The target is human SET domain-containing protein 9 (SETD9).

Target sequence: MPGRLLRGLWQRWRRYKYRFVPWIALNLSHNPRTLRYVPEESKDKVISDEDVLGTLLKVFQALFLNDFNKQSEILSMLPESVKSKYQDLLAVEHQGVKLLENRHQQQSTFKPEEILYKTLGFSVAQATSSLISAGKGVFVTKGLVPKGAVVSMYPGTVYQKYEPIFFQSIGNPFIFRCLDGVLIDGNDKGISKVVYRSCNGRDRLGPLKMSDSTWLTSEIHNPLAVGQYVNNCSNDRAANVCYQEFDVPAVFPIELKQYLPNIAYSYDKQSPLRCVVLVALRDINQGEELFSNYYTIVS

Starting minibinder sequence: KVRITIEGSAVDLKARLKHLQILDRAIQIAESLGGERYLEIRWSGKTFTVKITVEGLSEEDAERFAEQIRKIAEQLGVKVEVTIE

A model of the two together, with the target as the first chain:
């Protein structure tokens, strides 16, 4: 005898499913990795937000200075409070013509992975996974990752709850679901790629980019932005990283935003930009593949 | 510059799959031609609007691209507006 409770649950389900009908109906049939999420019993944070911010600023500052010749035009368009941080370097750049006979100024920039190694003592990169059917994975290519280190970032377009992620969600295994329902689409192909680039073009201030789009290319400028290829742990492969959510504070340096591999889909910037970092659960040796304690919902 | 506009019902799931086919093909063809692509999706009530803008194509490639998209739309029975600037 189905009672009033079954009718109530059915009506609740009908109301709920119509908010997500296009997404649910199209994703249920085709992809075992439709969503990623952090289990409720997992601790959200292994390290403080201050430690995450400090690490990102350290890496992004090093990347910025490594490419400073290209950054000086961008700095000329920024407030004096920003330019004053770089006055000594701008003075050397301005005098560069006088020093050309002494050649060669700092030669070509280091590769981003070299900057990462010099800054954090390790480097990561994507490569073919050690799992037979997983495709790509992420490996420690150089150095030792200490427990509690920020190892990677999950790139992609950030959607607030109930924003229109319906074409982007079809057949898309790279959707990361935050604990509060914020979604990050880390797919570097197809519609997802074009949406990210469109949002990046929308938010650009002249030559200054408000996010990194190079994670969509073969030449990544932020070497942390490979987190979408980190595979889930299994019975045979224990997790060595976890995901940790981080909101970018309002005081984040504007000249360093070009290295954030995330951009809000929403036009109105009412919420802080959500980022997700991967944090080491133990020391991770050179050559090890990263495996997360994050579960993909299979439907 | 080529602009493709698709409008439709947000709740019509079968039509949505056909719209996705056109979106995927448009992006693939534009990429193969080296065109720079921009995409905007808006949702208002029960309707959506998708605009794809492709820049950096030669006049010949733009005309060929537009013709290919119109052909695919006709084959799928989907109304698509394609304009060349």
């Amino acid at each position: 005898m189905p009672g009033r409770l079954l009718r109530g649950l059915w009506q609740r389900w009908r109301r709920y499913k119509y908010r997500f009908v296009p997404w649910i109906a199209l994703n249920l049939s085709h992809n075992p990795r439709t969503l990623r999420y952090v289990p409720e019993e997992s601790k959200d944070k292994v390290i403080s937000d201050e430690d995450v911010l400090g690490t990102l600023l350290k890496v992004f500052q090093a990347l910025f200075l490594n490419d400073f010749n290209k950054q000086s035009e961008i700095l000329s368009m920024l407030p004096e409070s920003v330019k004053s941080k770089y006055q000594d370097l701008l003075a050397v750049e301005h005098q560069g013509v006088k020093l050309l006979e002494n050649r060669h100024q700092q030669q070509s920039t280091f590769k981003p992975e070299e900057i990462l190694y010099k800054t954090l003592g390790f480097s990561v990169a994507q490569a073919t996974s050690s799992l037979i059917s997983a495709g790509k994975g992420v490996f420690v290519t150089k150095g030792l990752v200490p427990k509690g280190a920020v190892v990677s970032m999950y790139p992609g377009t950030v959607y607030q709850k109930y924003e229109p992620i319906f074409f982007q969600s079809i057949g898309n295994p790279f959707i990361f679901r935050c604990l509060d329902g914020v979604l990050i689409d880390g797919n570097d192909k197809g519609i997802s790629k074009v949406v990210y680039r469109s949002c990046n073009g929308r938010d650009r201030l002249g030559p200054l980019k408000m996010s990194d789009s190079t994670w969509l290319t073969s030449e990544i400028h932020n070497p942390l932005a490979v987190g979408q290829y980190v595979n889930n742990c299994s019975n045979d492969r224990a997790a060595n990283v976890c995901y940790q959510e981080f909101d970018v504070p309002a005081v984040f340096p504007i000249e360093l935003k070009q290295y954030l591999p995330n951009i809000a889909y929403s036009y109105d910037k009412q919420s802080p930009l959500r980022c997700v970092v991967l944090v080491a659960l133990r020391d991770i040796n050179q050559g090890e593949e990263l495996f997360s304690n994050y579960y993909t919902i299979v439907s | 510059k080529v602009r493709i506009t698709i409008e439709g019902s947000a709740v019509d799931l079968k039509a949505r799959l056909k719209h996705l086919q056109i979106l995927d093909r448009a992006i693939q063809i534009a990429e193969s031609l080296g065109g720079e692509r921009y995409l905007e999706i808006r949702w208002s009530g029960k309707t959506f609007t998708v605009k794809i803008t492709v820049e950096g194509l030669s006049e010949e490639d733009a005309e060929r691209f537009a013709e290919q998209i119109r052909k695919i739309a006709e084959q799928l029975g989907v109304k698509v507006e394609v304009t060349i600037e």

All structures and binding outcomes here are computed, not measured.

## Variant 1

Problem: How does L23→Q, in the starting binder's first helix, affect predicted binding?

Solution: Predicted binding is weaker, so the start remains the running best. Glutamine makes a hydrophobic position polar, but neither design is placed reliably enough for contacts to explain the result.

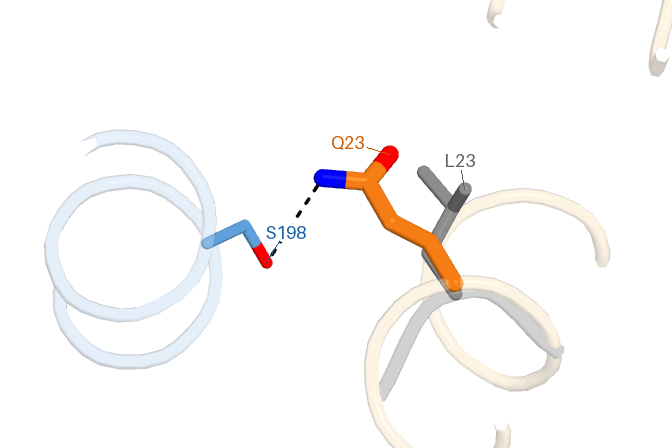
L23→Q is overlaid near target S198, with the old side chain gray, the new orange and target residues blue. Only one of the repeated predictions is pictured each time, with dashes for its possible hydrogen bonds; only those that persist from model to model count as bonds in the text.

## Variant 2

Problem: What do the helix edits L23→M and I27→E do together?

Solution: The calculation disfavors the pair, and it is dropped. The binder's placement is still uncertain, and the effects of flexible methionine and charged glutamate cannot be separated.

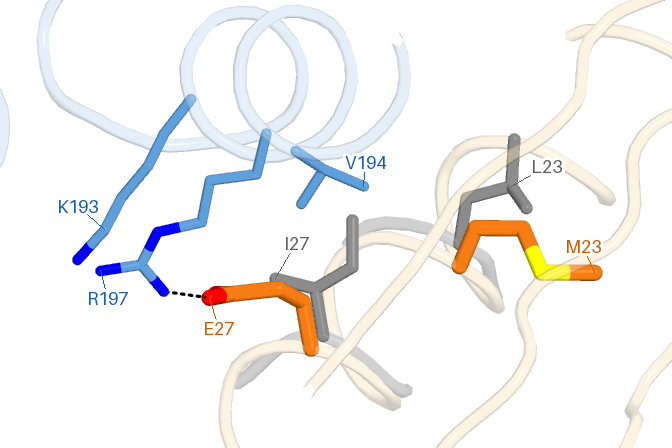
L23→M and I27→E are overlaid beside target K193, V194 and R197.

## Variant 3

Problem: How do H19→I and L23→I fare in the same helix?

Solution: Predicted affinity rises, making this the running best. The binder now has a credible placement, with I19 against target F167 and I23 against target F167 and I191. The branched, nonpolar side chains plausibly suit this hydrophobic patch, though neither earns the credit alone.

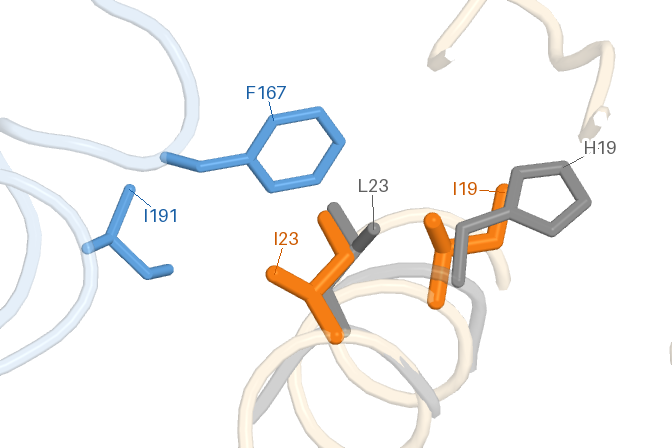
H19→I and L23→I appear with target F167 and I191.

## Variant 4

Problem: What follows from the helix edits I23→L and I27→F?

Solution: Predicted binding is much weaker. In the running best, I23 touches target F167 and I191, while I27 touches target I191 and V194. The variant has no dependable placement. Both replacements are hydrophobic, suggesting that shape and size also matter.

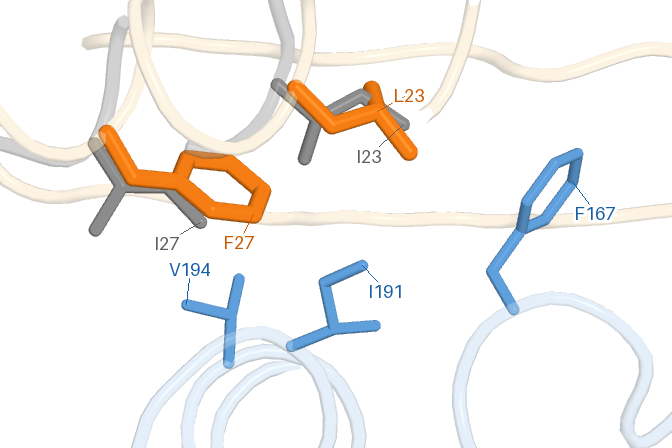
I23→L and I27→F appear with target F167, I191 and V194.

## Variant 5

Problem: How does helix edit R16→F fare with Y38→N and R42→V in the binder's second strand?

Solution: The calculation strongly disfavors them. Beforehand, R16 grazes target L26, F166 and F167, Y38 rests on target S198, and R42 lies near the similarly charged target R202. Afterward the binding geometry is uncertain, so contacts cannot show what outweighs any relief of repulsion.

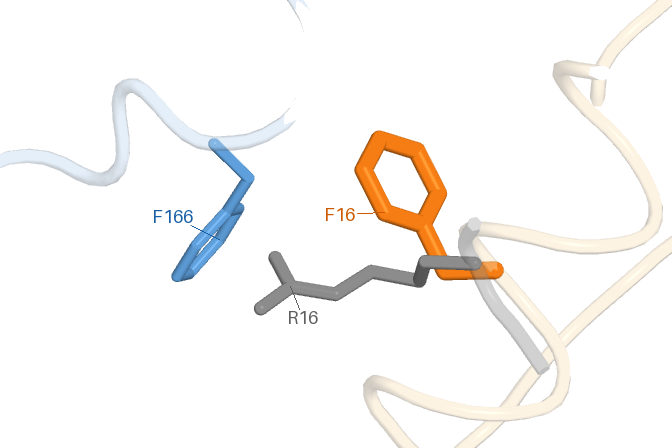
R16→F is overlaid near target F166.

## Variant 6

Problem: What does the helix edit I23→N do alone?

Solution: Predicted affinity falls sharply, and the binder no longer docks convincingly. Polar asparagine probably cannot replace isoleucine's packing against target F167 and I191. I23 stays.

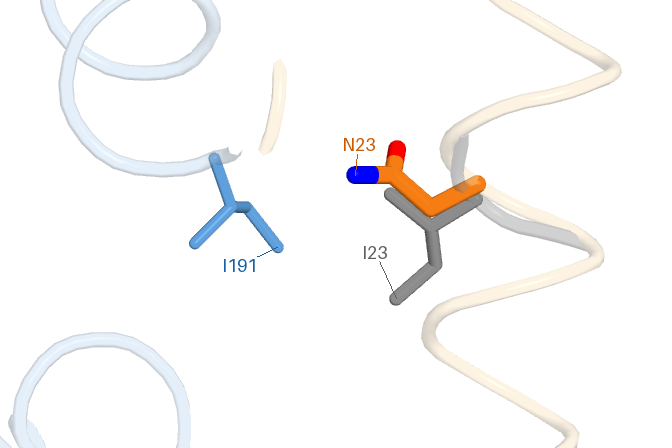
I23→N is overlaid near target I191.

## Variant 7

Problem: What happens when helix edit R16→M joins strand edits R37→V and L39→I?

Solution: This is expected to be a much stronger binder and becomes the running best. M16 packs against target F166 and F167, which arginine only brushes. V37 meets target V194 and removes a positive charge near target R197. Like leucine, I39 contacts target I191, V194 and V195 and makes a backbone hydrogen bond to target S198.

The binder shifts, bringing its L13 onto target F166. Its A10 and V50 leave target F166 and F167, respectively, and its E36 loses a salt bridge to target R197. Better packing and less repulsion may explain the gain, but no edit is isolated.

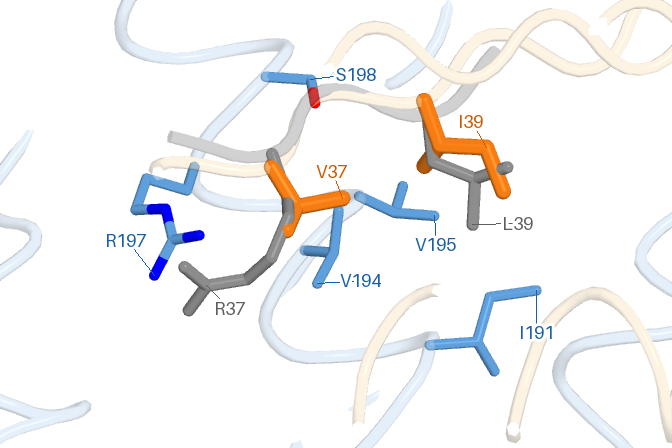
R37→V and L39→I appear with target I191, V194, V195, R197 and S198.

## Variant 8

Problem: How do loop edit A10→N and strand edit I41→Y compare with the running best?

Solution: Predicted binding is far weaker. Binder position 10 has no lasting contact either way. Y41 keeps the backbone hydrogen bond to target Y265 but trades packing on target F167 for F166 and Q168. It also hydrogen-bonds to target Q168 and the backbone of P164 and F166. Among other changes, binder L13 leaves target F166. The added bonds apparently fail to repay the lost hydrophobic packing.

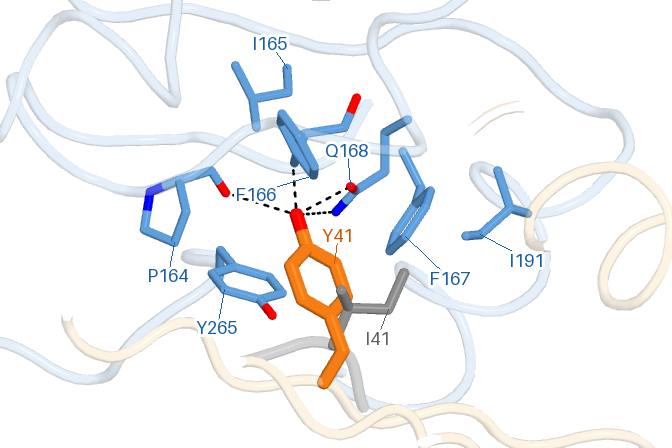
I41→Y appears with target P164, F166, F167, Q168 and Y265.

## Variant 9

Problem: What is the effect of I27→N in the helix with Y38→T in the strand?

Solution: Predicted affinity falls steeply. N27 keeps target V194 but loses I191, and T38 only skims target V194 and S198, whereas tyrosine rests against S198. Binder L13 and L17 gain contacts, but binder L20 and I23 leave target F167, and binder V37 leaves target V194. The polar replacements seem to loosen the central packing.

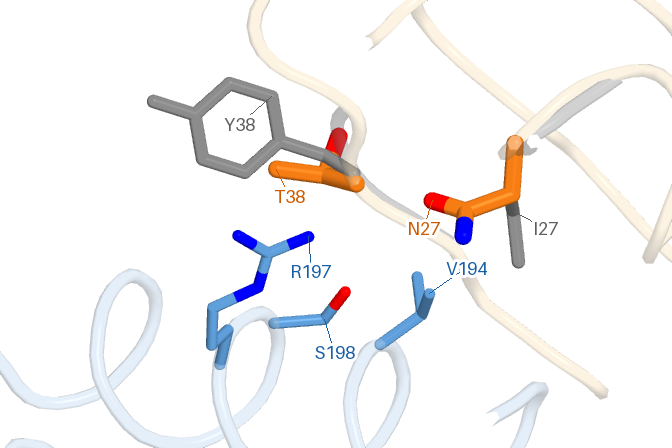
I27→N and Y38→T are overlaid beside target V194, R197 and S198.

## Variant 10

Problem: How do loop edit A10→G and helix edit L20→R fare?

Solution: The calculation slightly favors the pair, giving a new running best. G10, like alanine, makes no steady contact. L20 lies against target F167 and I170; R20 keeps the I170 packing and hydrogen-bonds to the backbone of both. Binder L17 also gains target I170, and binder V50 regains target F167. Arginine may fit because its long stem packs while its tip reaches backbone oxygens.

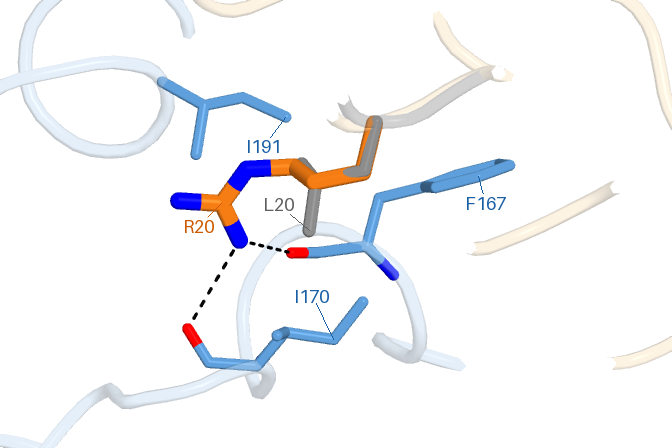
L20→R is overlaid near target F167, I170 and I191.

## Variant 11

Problem: What results from G10→A in the loop and I39→H in the strand?

Solution: A much weaker binder is expected. A10 gains target F166, while H39 keeps target I191, V195 and S198 but loses V194. The binder shifts, breaking its E31 salt bridge to target R197 and the backbone hydrogen bonds from its V37 and I41 to target R197 and Y265. Histidine's polar ring may fit this hydrophobic site poorly and displace the strand.

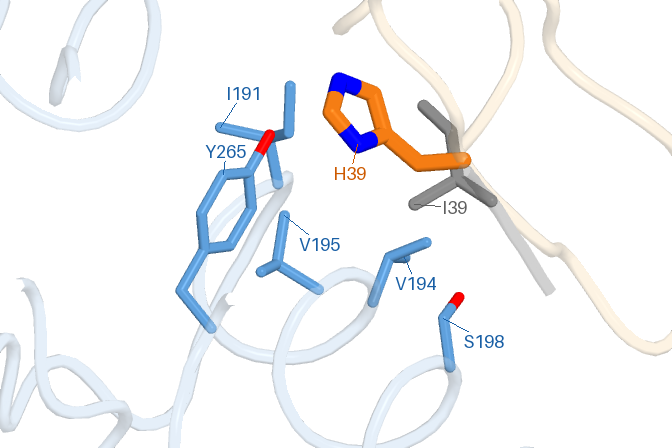
I39→H appears with target I191, V194, V195, S198 and Y265.

## Variant 12

Problem: What do the helix edits L13→F and M16→L do?

Solution: Predicted binding is about the same, and the running best stands. F13 trades target F166 for F20, W23 and I24, while L16 keeps target F167 but loses F166. The new hydrophobic contacts may offset those given up.

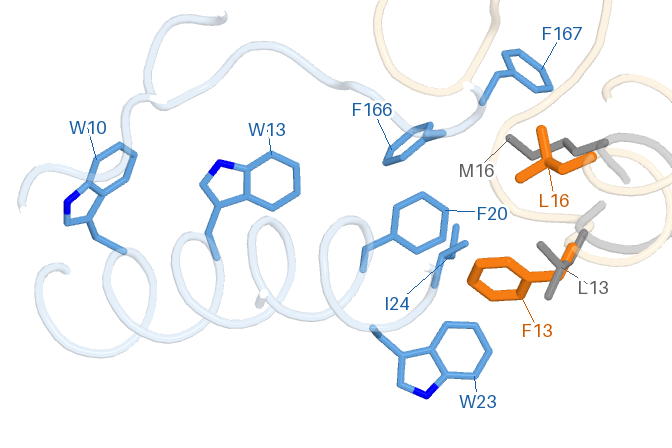
L13→F and M16→L appear with target F20, W23, I24, F166 and F167.

## Variant 13

Problem: How does loop edit G10→W fare with strand edit Y38→L?

Solution: Predicted affinity is essentially unchanged, so neither is kept. Unlike glycine, tryptophan reaches target Y18, R19 and F166, and L38 preserves the contact with target S198. Other packing appears, but binder V37 loses its backbone hydrogen bond to target R197, perhaps cancelling the gains.

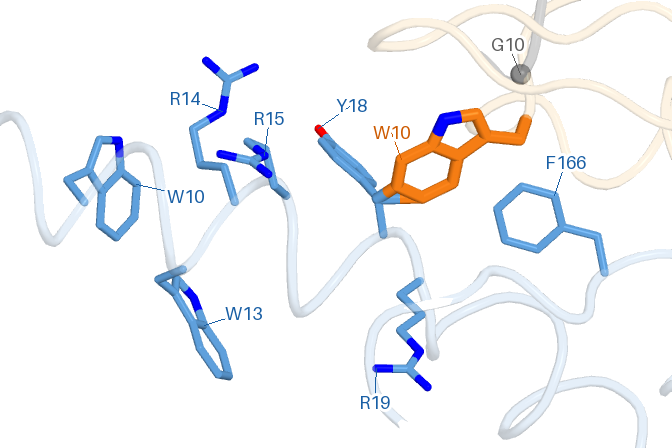
Binder edit G10→W appears with target residues including Y18, R19 and F166.

## Variant 14

Problem: What happens with M16→F in the helix, I41→M in the strand and K46→F in a loop?

Solution: Predicted binding is weaker. F16 adds target L26 and I170 to the existing contacts, M41 adds target Q168, and binder position 46 still has no steady partner. Despite further gains, binder L17, Y38 and I39 lose target I170, S198 and I191, respectively. The reshaped side chains may disturb neighboring packing.

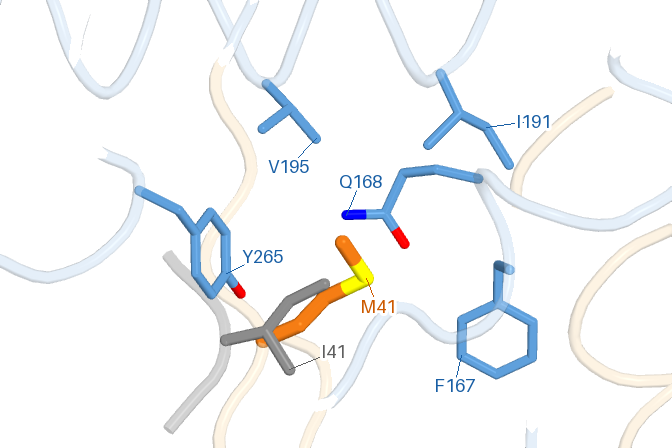
I41→M appears with target F167, Q168, I191, V195 and Y265.

## What the predictions favor

Variant 10 is the best overall, with predicted binding far stronger than the start. It carries A10→G, R16→M, H19→I, L20→R, L23→I, R37→V and L39→I.

Final sequence: KVRITIEGSGVDLKAMLKIRQIIDRAIQIAESLGGEVYIEIRWSGKTFTVKITVEGLSEEDAERFAEQIRKIAEQLGVKVEVTIE

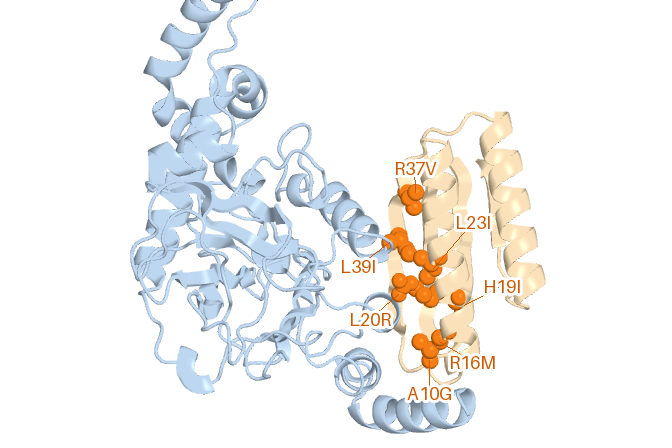
The final complex shows the target in pale blue, the binder in pale orange and side chains differing from the start as orange spheres.

The predictions favor nonpolar cover for two target patches. Binder L13, M16, L17, I19, I41, F48 and V50 cover target F166, F167 and I170. Binder I27, V37 and I39 cover target I191, V194 and V195, and binder I23 spans both patches. Polar support comes from binder R20 bonding to the target backbone, binder E31 pairing with target R197, and backbone hydrogen bonds at binder positions 37, 39 and 41.

The clearest thing to avoid is a polar amide at binder position 23. Combined edits also argue against polar residues at 27 and 39, rings at 27, 39 and 41, and positive charge at 37. Positions 10 and 13 appear more tolerant, but extra contacts alone do not ensure higher predicted affinity.